# Side-chain replacements in a minibinder against a RiboL-PSP-HEPN domain-containing protein

The target was a RiboL-PSP-HEPN domain-containing protein from Pasteurellaceae.

Target sequence: MTNKTKSYKGVIKTYDELPDEIKKFFRYAPNLIKAYPFEVVIAYLFIKIEEAQNRALYGGIIKLHKADTGVTKNIIEYEHLTREGFKNLYRNIFGKALPNHIVKKLEFAEKVRDKTIHGKDVSDSDLRKAICNCFSYAESMNTEIDKIAKFKPFGSMQGFKGRATPTMTTKTTQWLLKGFGFSVRR

Starting binder sequence: MTDKEDEEVIAKLVKARLRNHRAVAKNPGYTKEELDELAKSLEKELKDIIDEYVSEENPEFKKEAKDFARRLVNQFKYFVNN

A model of the two together, with the target as the first chain:
């Protein structure tokens, strides 16, 4: 095989070894890896990770706290998640911090992402490691959250529609989310 | 649109965000107002890509692409202002 093919082949192997729900969640990743610069792949993956982080917070609020689904969806949709912002909200919602080994996987990938968006040089080795760390992060997050709350944010969110009847009013939900640290507009 | 074209749309959206972000990084003299206008311009560019390349007959992907673009614009706004 050529140098180009060998360069991305390990990353594709890592993708192929992921659970099916994660592969489906990142369904554009293998073709982006093959056909585009790794900086494009990383940017794609971080959009999907933000989506999954929103799903993690939403699912935790609904599953663990029985909050109003409409209010929760609205507030999360407009929340901008920083690195520290997500970790803090996760801790408040789930009652414990994300395990350090999960946090560290994303931290390296975030540093690589930050370099690429500022136009700084990043080695191919670091770009590949960052992509693989994003995959490992997704797998570890699904495992951790499934253990605590029985859902997988990197995958299908089936089972939320029509399953739990919220017991919490919209006003009480807004108060709860403010207490967790969400920005409630106004 | 085909699945291959869906991937091309995702790549177009990402490339537009990266191009605009790197332009800001090369010119640190942008004012807050200029950054706001760039964010609005990026939002329009991403909407135009979706309107041009995503068929109304593919509503599931169109919804996905719109959500993806919204997140791209939000990340752009966060990183250029911080």
């Amino acid at each position: 095989m050529t140098n180009k093919t060998k360069s991305y082949k390990g990353v594709i192997k890592t993708y192929d070894e992921l659970p099916d729900e994660i592969k489906k969640f990142f369904r554009y990743a293998p073709n982006l890896i093959k056909a585009y610069p790794f900086e494009v792949v990383i940017a794609y993956l971080f959009i999907k990770i933000e989506e999954a982080q929103n799903r993690a917070l939403y699912g935790g609020i609904i599953k663990l706290h029985k909050a109003d689904t409409g209010v929760t969806k609205n507030i999360i949709e407009y929340e901008h998640l920083t690195r520290e912002g997500f970790k803090n909200l996760y801790r408040n919602i789930f009652g414990k911090a994300l395990p350090n080994h999960i946090v560290k996987k994303l931290e390296f990938a975030e540093k690589v992402r930050d370099k690429t968006i500022h136009g700084k040089d990043v080695s191919d080795s670091d770009l590949r490691k960052a992509i693989c760390n994003c995959f490992s992060y997704a797998e570890s997050m699904n495992t951790e959250i499934d253990k605590i709350a029985k859902f997988k944010p990197f995958g299908s969110m089936q089972g939320f529609k029509g399953r739990a009847t919220p017991t919490m009013t919209t006003k009480t939900t807004q108060w709860l989310l403010k207490g967790f640290g969400f920005s409630v507009r106004r | 649109m085909t699945d291959k074209e869906d991937e091309e749309v995702i790549a177009k959206l990402v490339k537009a965000r990266l191009r605009n972000h790197r332009a800001v990084a090369k010119n640190p003299g942008y004012t807050k107002e200029e950054l706001d206008e760039l964010a609005k311009s990026l939002e329009k560019e991403l909407k135009d890509i979706i309107d041009e390349y995503v068929s109304e007959e593919n509503p599931e992907f169109k919804k996905e692409a719109k959500d993806f673009a919204r997140r791209l614009v939000n990340q752009f706004k966060y990183f250029v202002n911080n």

All judgments of binding rested on predicted complexes, so structures and outcomes alike were computed rather than measured.

## Binder helix 3 and the surface around target I47

The first candidate combined R71H and L72Y in binder helix 3, and predicted affinity fell sharply. Originally, R71 lay against target I47 and E51 and hydrogen-bonded to target N54, while L72 also touched I47. The altered binder could not be placed reliably, and the effects of the two replacements could not be separated.

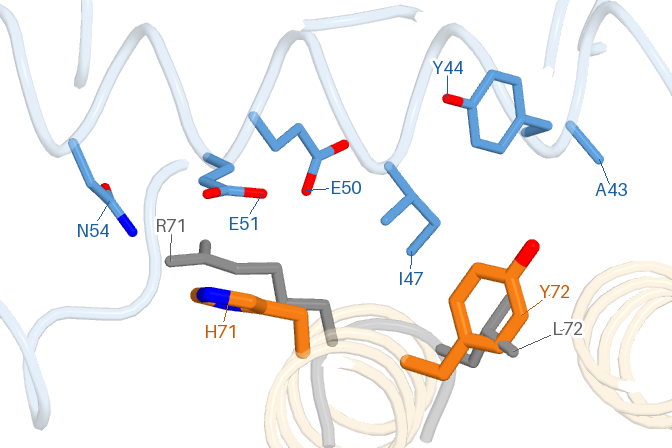
R71H and L72Y with target A43, Y44, I47, E50, E51 and N54, showing old side chains in gray, new ones in orange and target residues in blue. Dashes in these pictures mark polar contacts in a single prediction; some don't hold up in repeat predictions, and the text doesn't count them.

L72F, made alone on the starting design, was strongly disfavored by the calculation. Phenylalanine still reached target I47, but binder Q75 lost its contact there, while binder E64 gained a salt bridge to target K48. The larger ring may have disturbed the fit around I47.

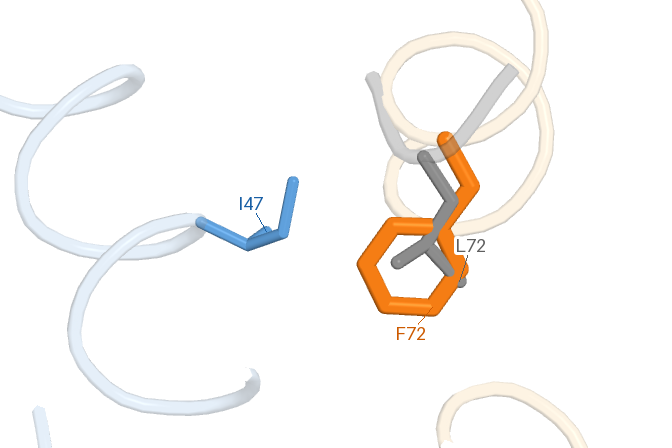
L72F beside target I47.

With R71I, predicted binding was greatly reduced, and no dependable pose emerged. Isoleucine offers nonpolar surface but lacks arginine's reach and its capacity to hydrogen-bond to target N54, suggesting that hydrophobic contact alone was insufficient here.

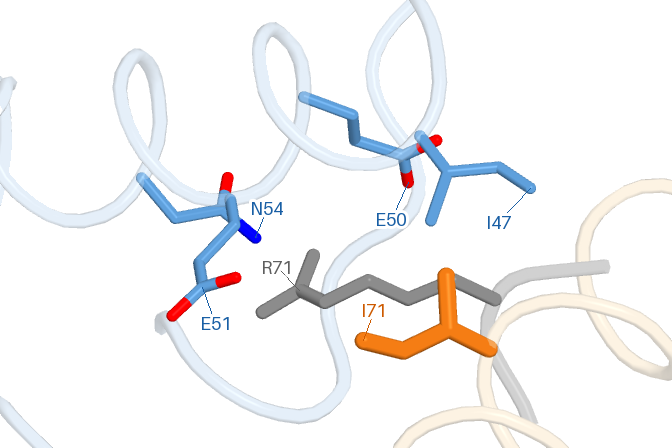
R71I with target I47, E50, E51 and N54.

The replacement F68D was computed to be highly unfavorable. F68 had rested against target Y44 and I47, and a short, charged aspartate was probably a poor partner for that largely nonpolar surface. The resulting placement was too uncertain to interpret.

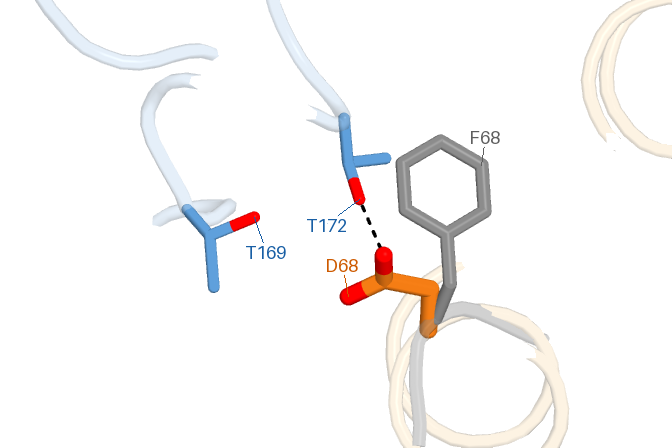
F68D with target T169 and T172, the old binder superimposed on the new pose.

## Binder helix 1, from target Y28 to H118

Predicted affinity rose when E8D and A25I were introduced together in helix 1. Whereas E8 had only grazed target Y36, the shorter D8 hydrogen-bonded to it, and I25 presented a larger nonpolar side chain to target H118, which alanine had also touched. Binder T2 gained contacts with target R27 and Y28, and binder L18 with target I117. Meanwhile, binder Q75 lost its hydrogen bond to target E50, and binder Y78 left target T82. Either replacement could have supplied the benefit, and both were carried forward in the best design so far.

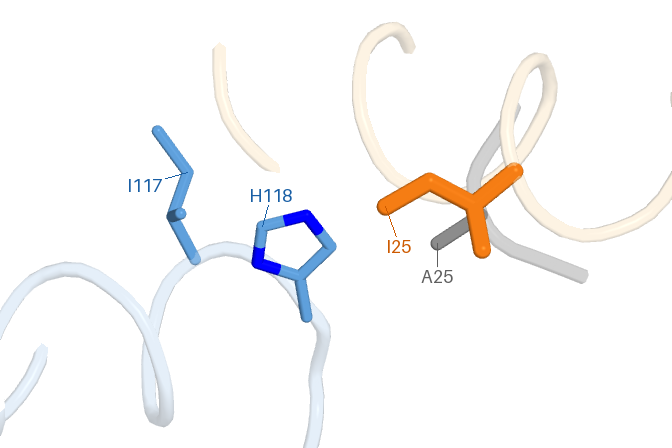
A25I with target I117 and H118.

The next candidate added D8K and H21F, a pair expected to reduce affinity severely. K8 gave up the hydrogen bond to target Y36, while F21 stayed against target I117, as histidine had. The binder shifted, separating its T2 from target R27 and Y28 and its L18 from target E39. This comparison alone could not assign the shift to either replacement.

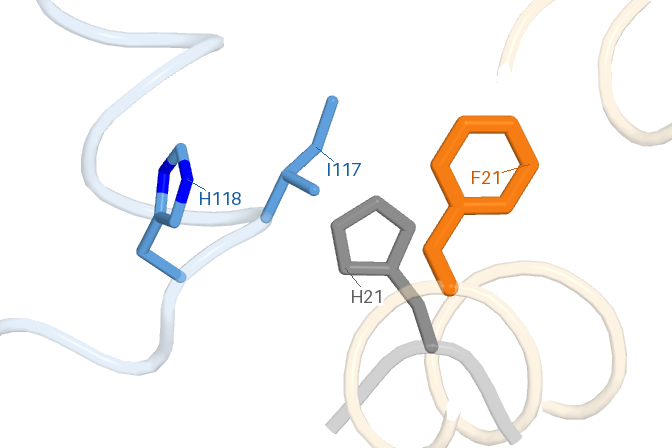
H21F with target I117 and H118.

For I10K, predicted affinity fell steeply. I10 had nestled against the rings of target Y28 and Y44, where burying a charged lysine would presumably be costly. The model offered no trustworthy arrangement for the altered complex.

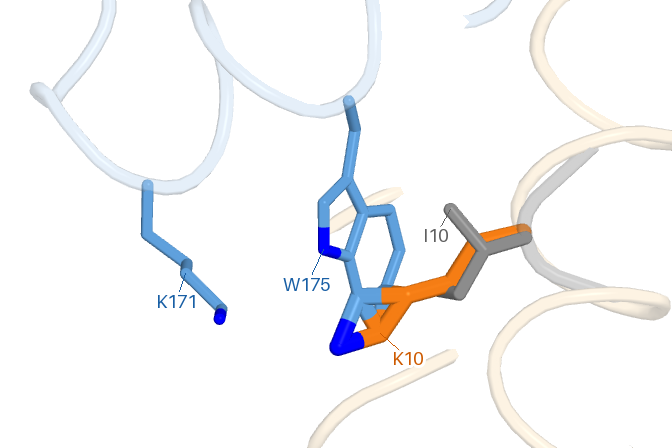
I10K with target K171 and W175, the old binder overlaid on the new pose.

Pairing D8E with R22H reduced predicted binding. R22 had formed a salt bridge with target E39, hydrogen-bonded to the backbone of target T116 and I117, and touched target G119. Histidine kept only the T116 and G119 interactions, and E8 lost the hydrogen bond to target Y36. Binder T2 and L18 also lost contacts, although binder Q75 and Y78 recovered theirs. Either replacement, or their combination, might have been responsible.

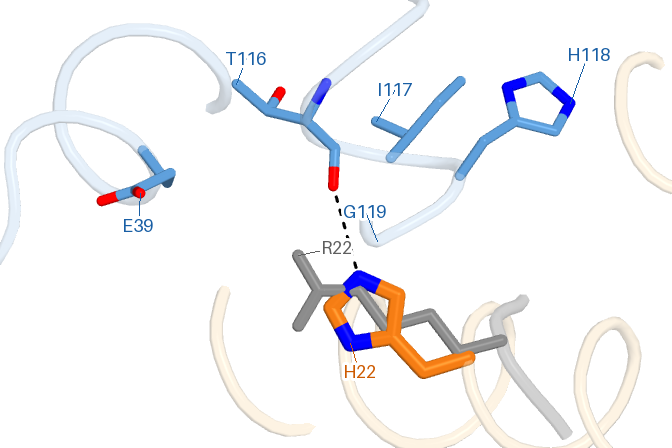
R22H with target E39, T116, I117, H118 and G119.

H21Y together with I25S was heavily disfavored by the calculation, which left the binder's position unresolved. H21 and I25 had covered target I117 and H118, respectively. Tyrosine may have been too bulky, or serine too small and polar, but neither was examined alone.

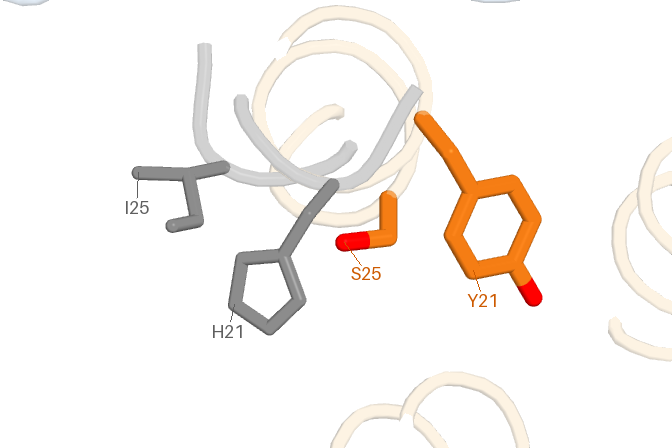
H21Y and I25S, with the old binder superimposed on the new pose and no target residue near enough to draw.

## Polar contacts with target N54, N31 and Y36

In helix 3, R71A was computed to be very unfavorable and yielded no reliable pose. In the best design so far, R71 formed a salt bridge with target E50 in addition to its interactions with target I47, E51 and N54. Alanine lacks both the length and the charge for this role, so the result supported the inference drawn from R71I.

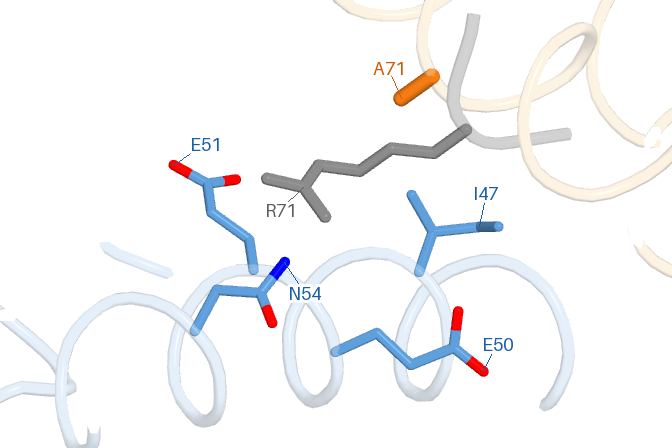
R71A with target I47, E50, E51 and N54.

Predicted binding was improved by E7A in helix 1. Glutamate had lain against target Y28 and N31 and hydrogen-bonded to the latter. Alanine kept the Y28 contact and met target L32 instead of N31, while binder T2 withdrew from target R27 and Y28. A small nonpolar group plausibly suited this patch better than a carboxylate that had to shed water. E7A joined E8D and A25I in the best design so far.

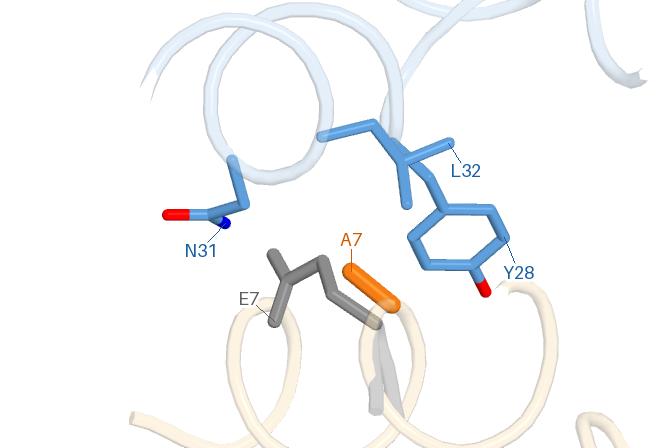
E7A with target Y28, N31 and L32.

On this background, D8K alone left predicted binding essentially unchanged. Lysine merely brushed target Y36, so the aspartate's hydrogen bond appeared dispensable. This pointed toward H21F as the source of the earlier D8K and H21F penalty, although the backgrounds differed. D8 was retained.

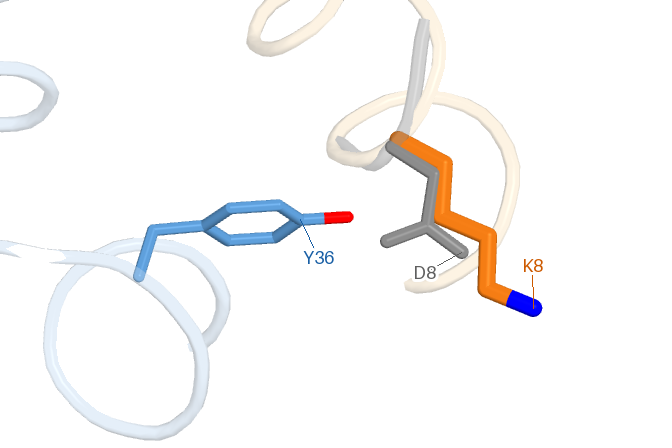
D8K beside target Y36.

## The target surfaces around I117 and Y44

R22S made little difference to predicted affinity. Serine formed no persistent contact in place of arginine's network with target E39, T116, I117 and G119. Binder V14 also lost target A43, and binder L18 lost target E39 and I117. The contacts did not explain this tolerance, and the replacement was not kept.

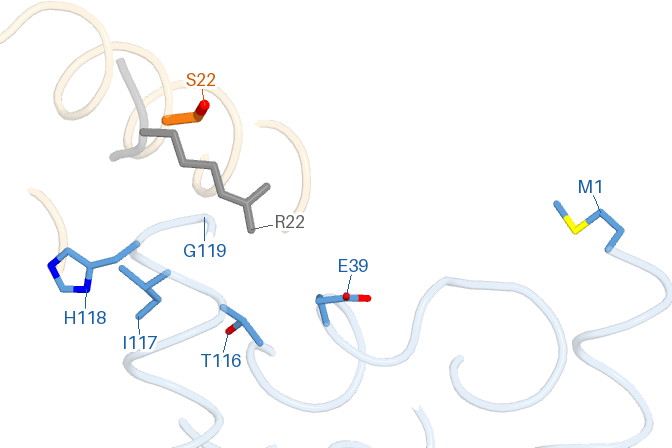
R22S with target M1, E39, T116, I117, H118 and G119.

A candidate bearing D6N in helix 1 and F68Y in helix 3 was disfavored by the calculation. N6 touched target Y28 just as aspartate had. Y68 kept target I47 but exchanged target Y44 for K48; elsewhere, binder Q75 lost target I47 and binder I25 gained target I117. The added hydroxyl may have displaced the ring from its nonpolar seat, although a contribution from D6N could not be excluded.

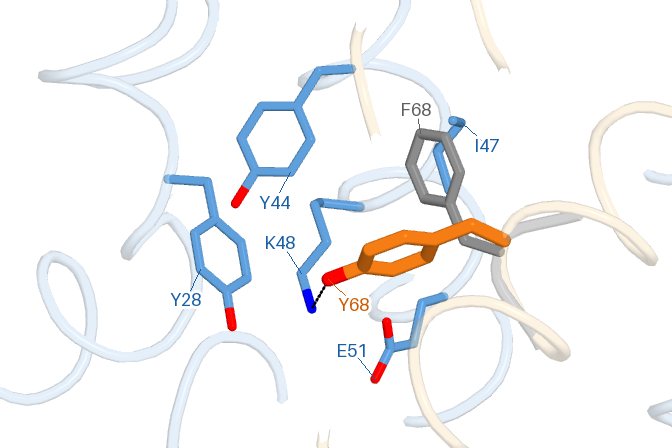
F68Y with target Y28, Y44, I47, K48 and E51.

The combination of H21I and R22H was computed to be roughly neutral. I21 preserved the contact with target I117, whereas H22 only skimmed target T116 and I117 in place of arginine's bonds. Binder L18 lost target E39 and I117, and binder Q75 regained its hydrogen bond to target E50. Arginine again appeared unnecessary at position 22, but neither replacement was carried forward.

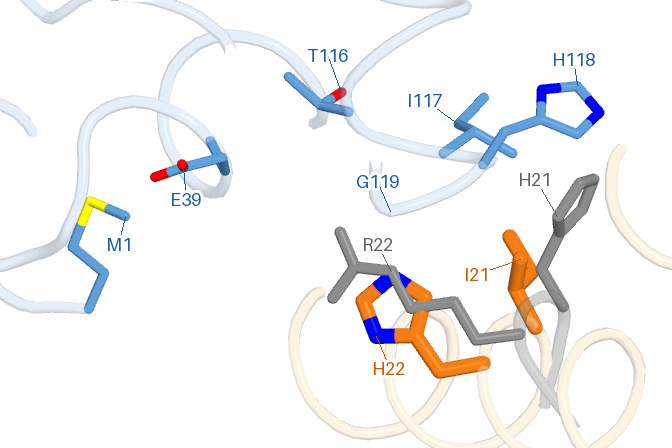
H21I and R22H with target M1, E39, T116, I117, H118 and G119.

## The interface as a whole

The best design overall carried E7A, E8D and A25I, and its predicted binding was greatly improved over the start, with a confidently modelled interface.

Final binder sequence: MTDKEDADVIAKLVKARLRNHRAVIKNPGYTKEELDELAKSLEKELKDIIDEYVSEENPEFKKEAKDFARRLVNQFKYFVNN

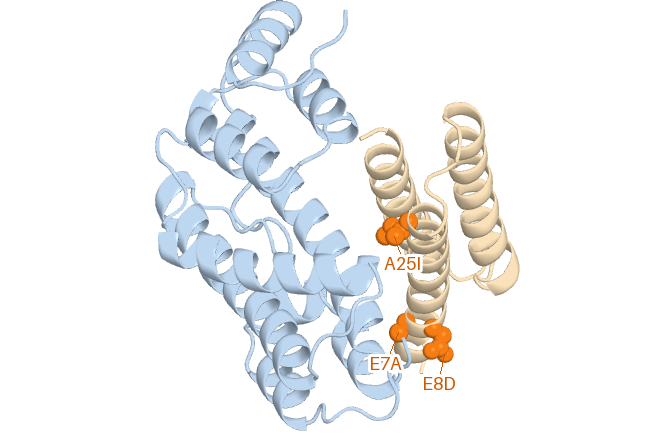
The final complex, with the target in pale blue, the binder in pale orange and side chains differing from the start as orange spheres.

The predictions favored a binder anchored by nonpolar side chains: I10 against target Y28 and Y44, F68 against target Y44 and I47, and L72 against target I47. Beside these, they favored arginine at binder position 71, long enough to lie across target I47 and E51 while bonding to target E50 and N54. Alanine was preferred to glutamate at binder position 7, facing target Y28 and L32. Isoleucine at position 25, against target H118, was favored together with D8, though never tested separately.

The calculations argued against lysine at binder position 10, aspartate and possibly tyrosine at 68, aromatic rings at 72, and shorter substitutes for R71. At position 21, facing target I117, histidine or isoleucine was accommodated, whereas phenylalanine and tyrosine appeared only in strongly disfavored pairs. Binder positions 8 and 22 each tolerated a single replacement despite losing polar bonds, although changing both together reduced predicted binding. Preserving the nonpolar fit and R71 thus mattered more to predicted affinity than keeping every hydrogen bond.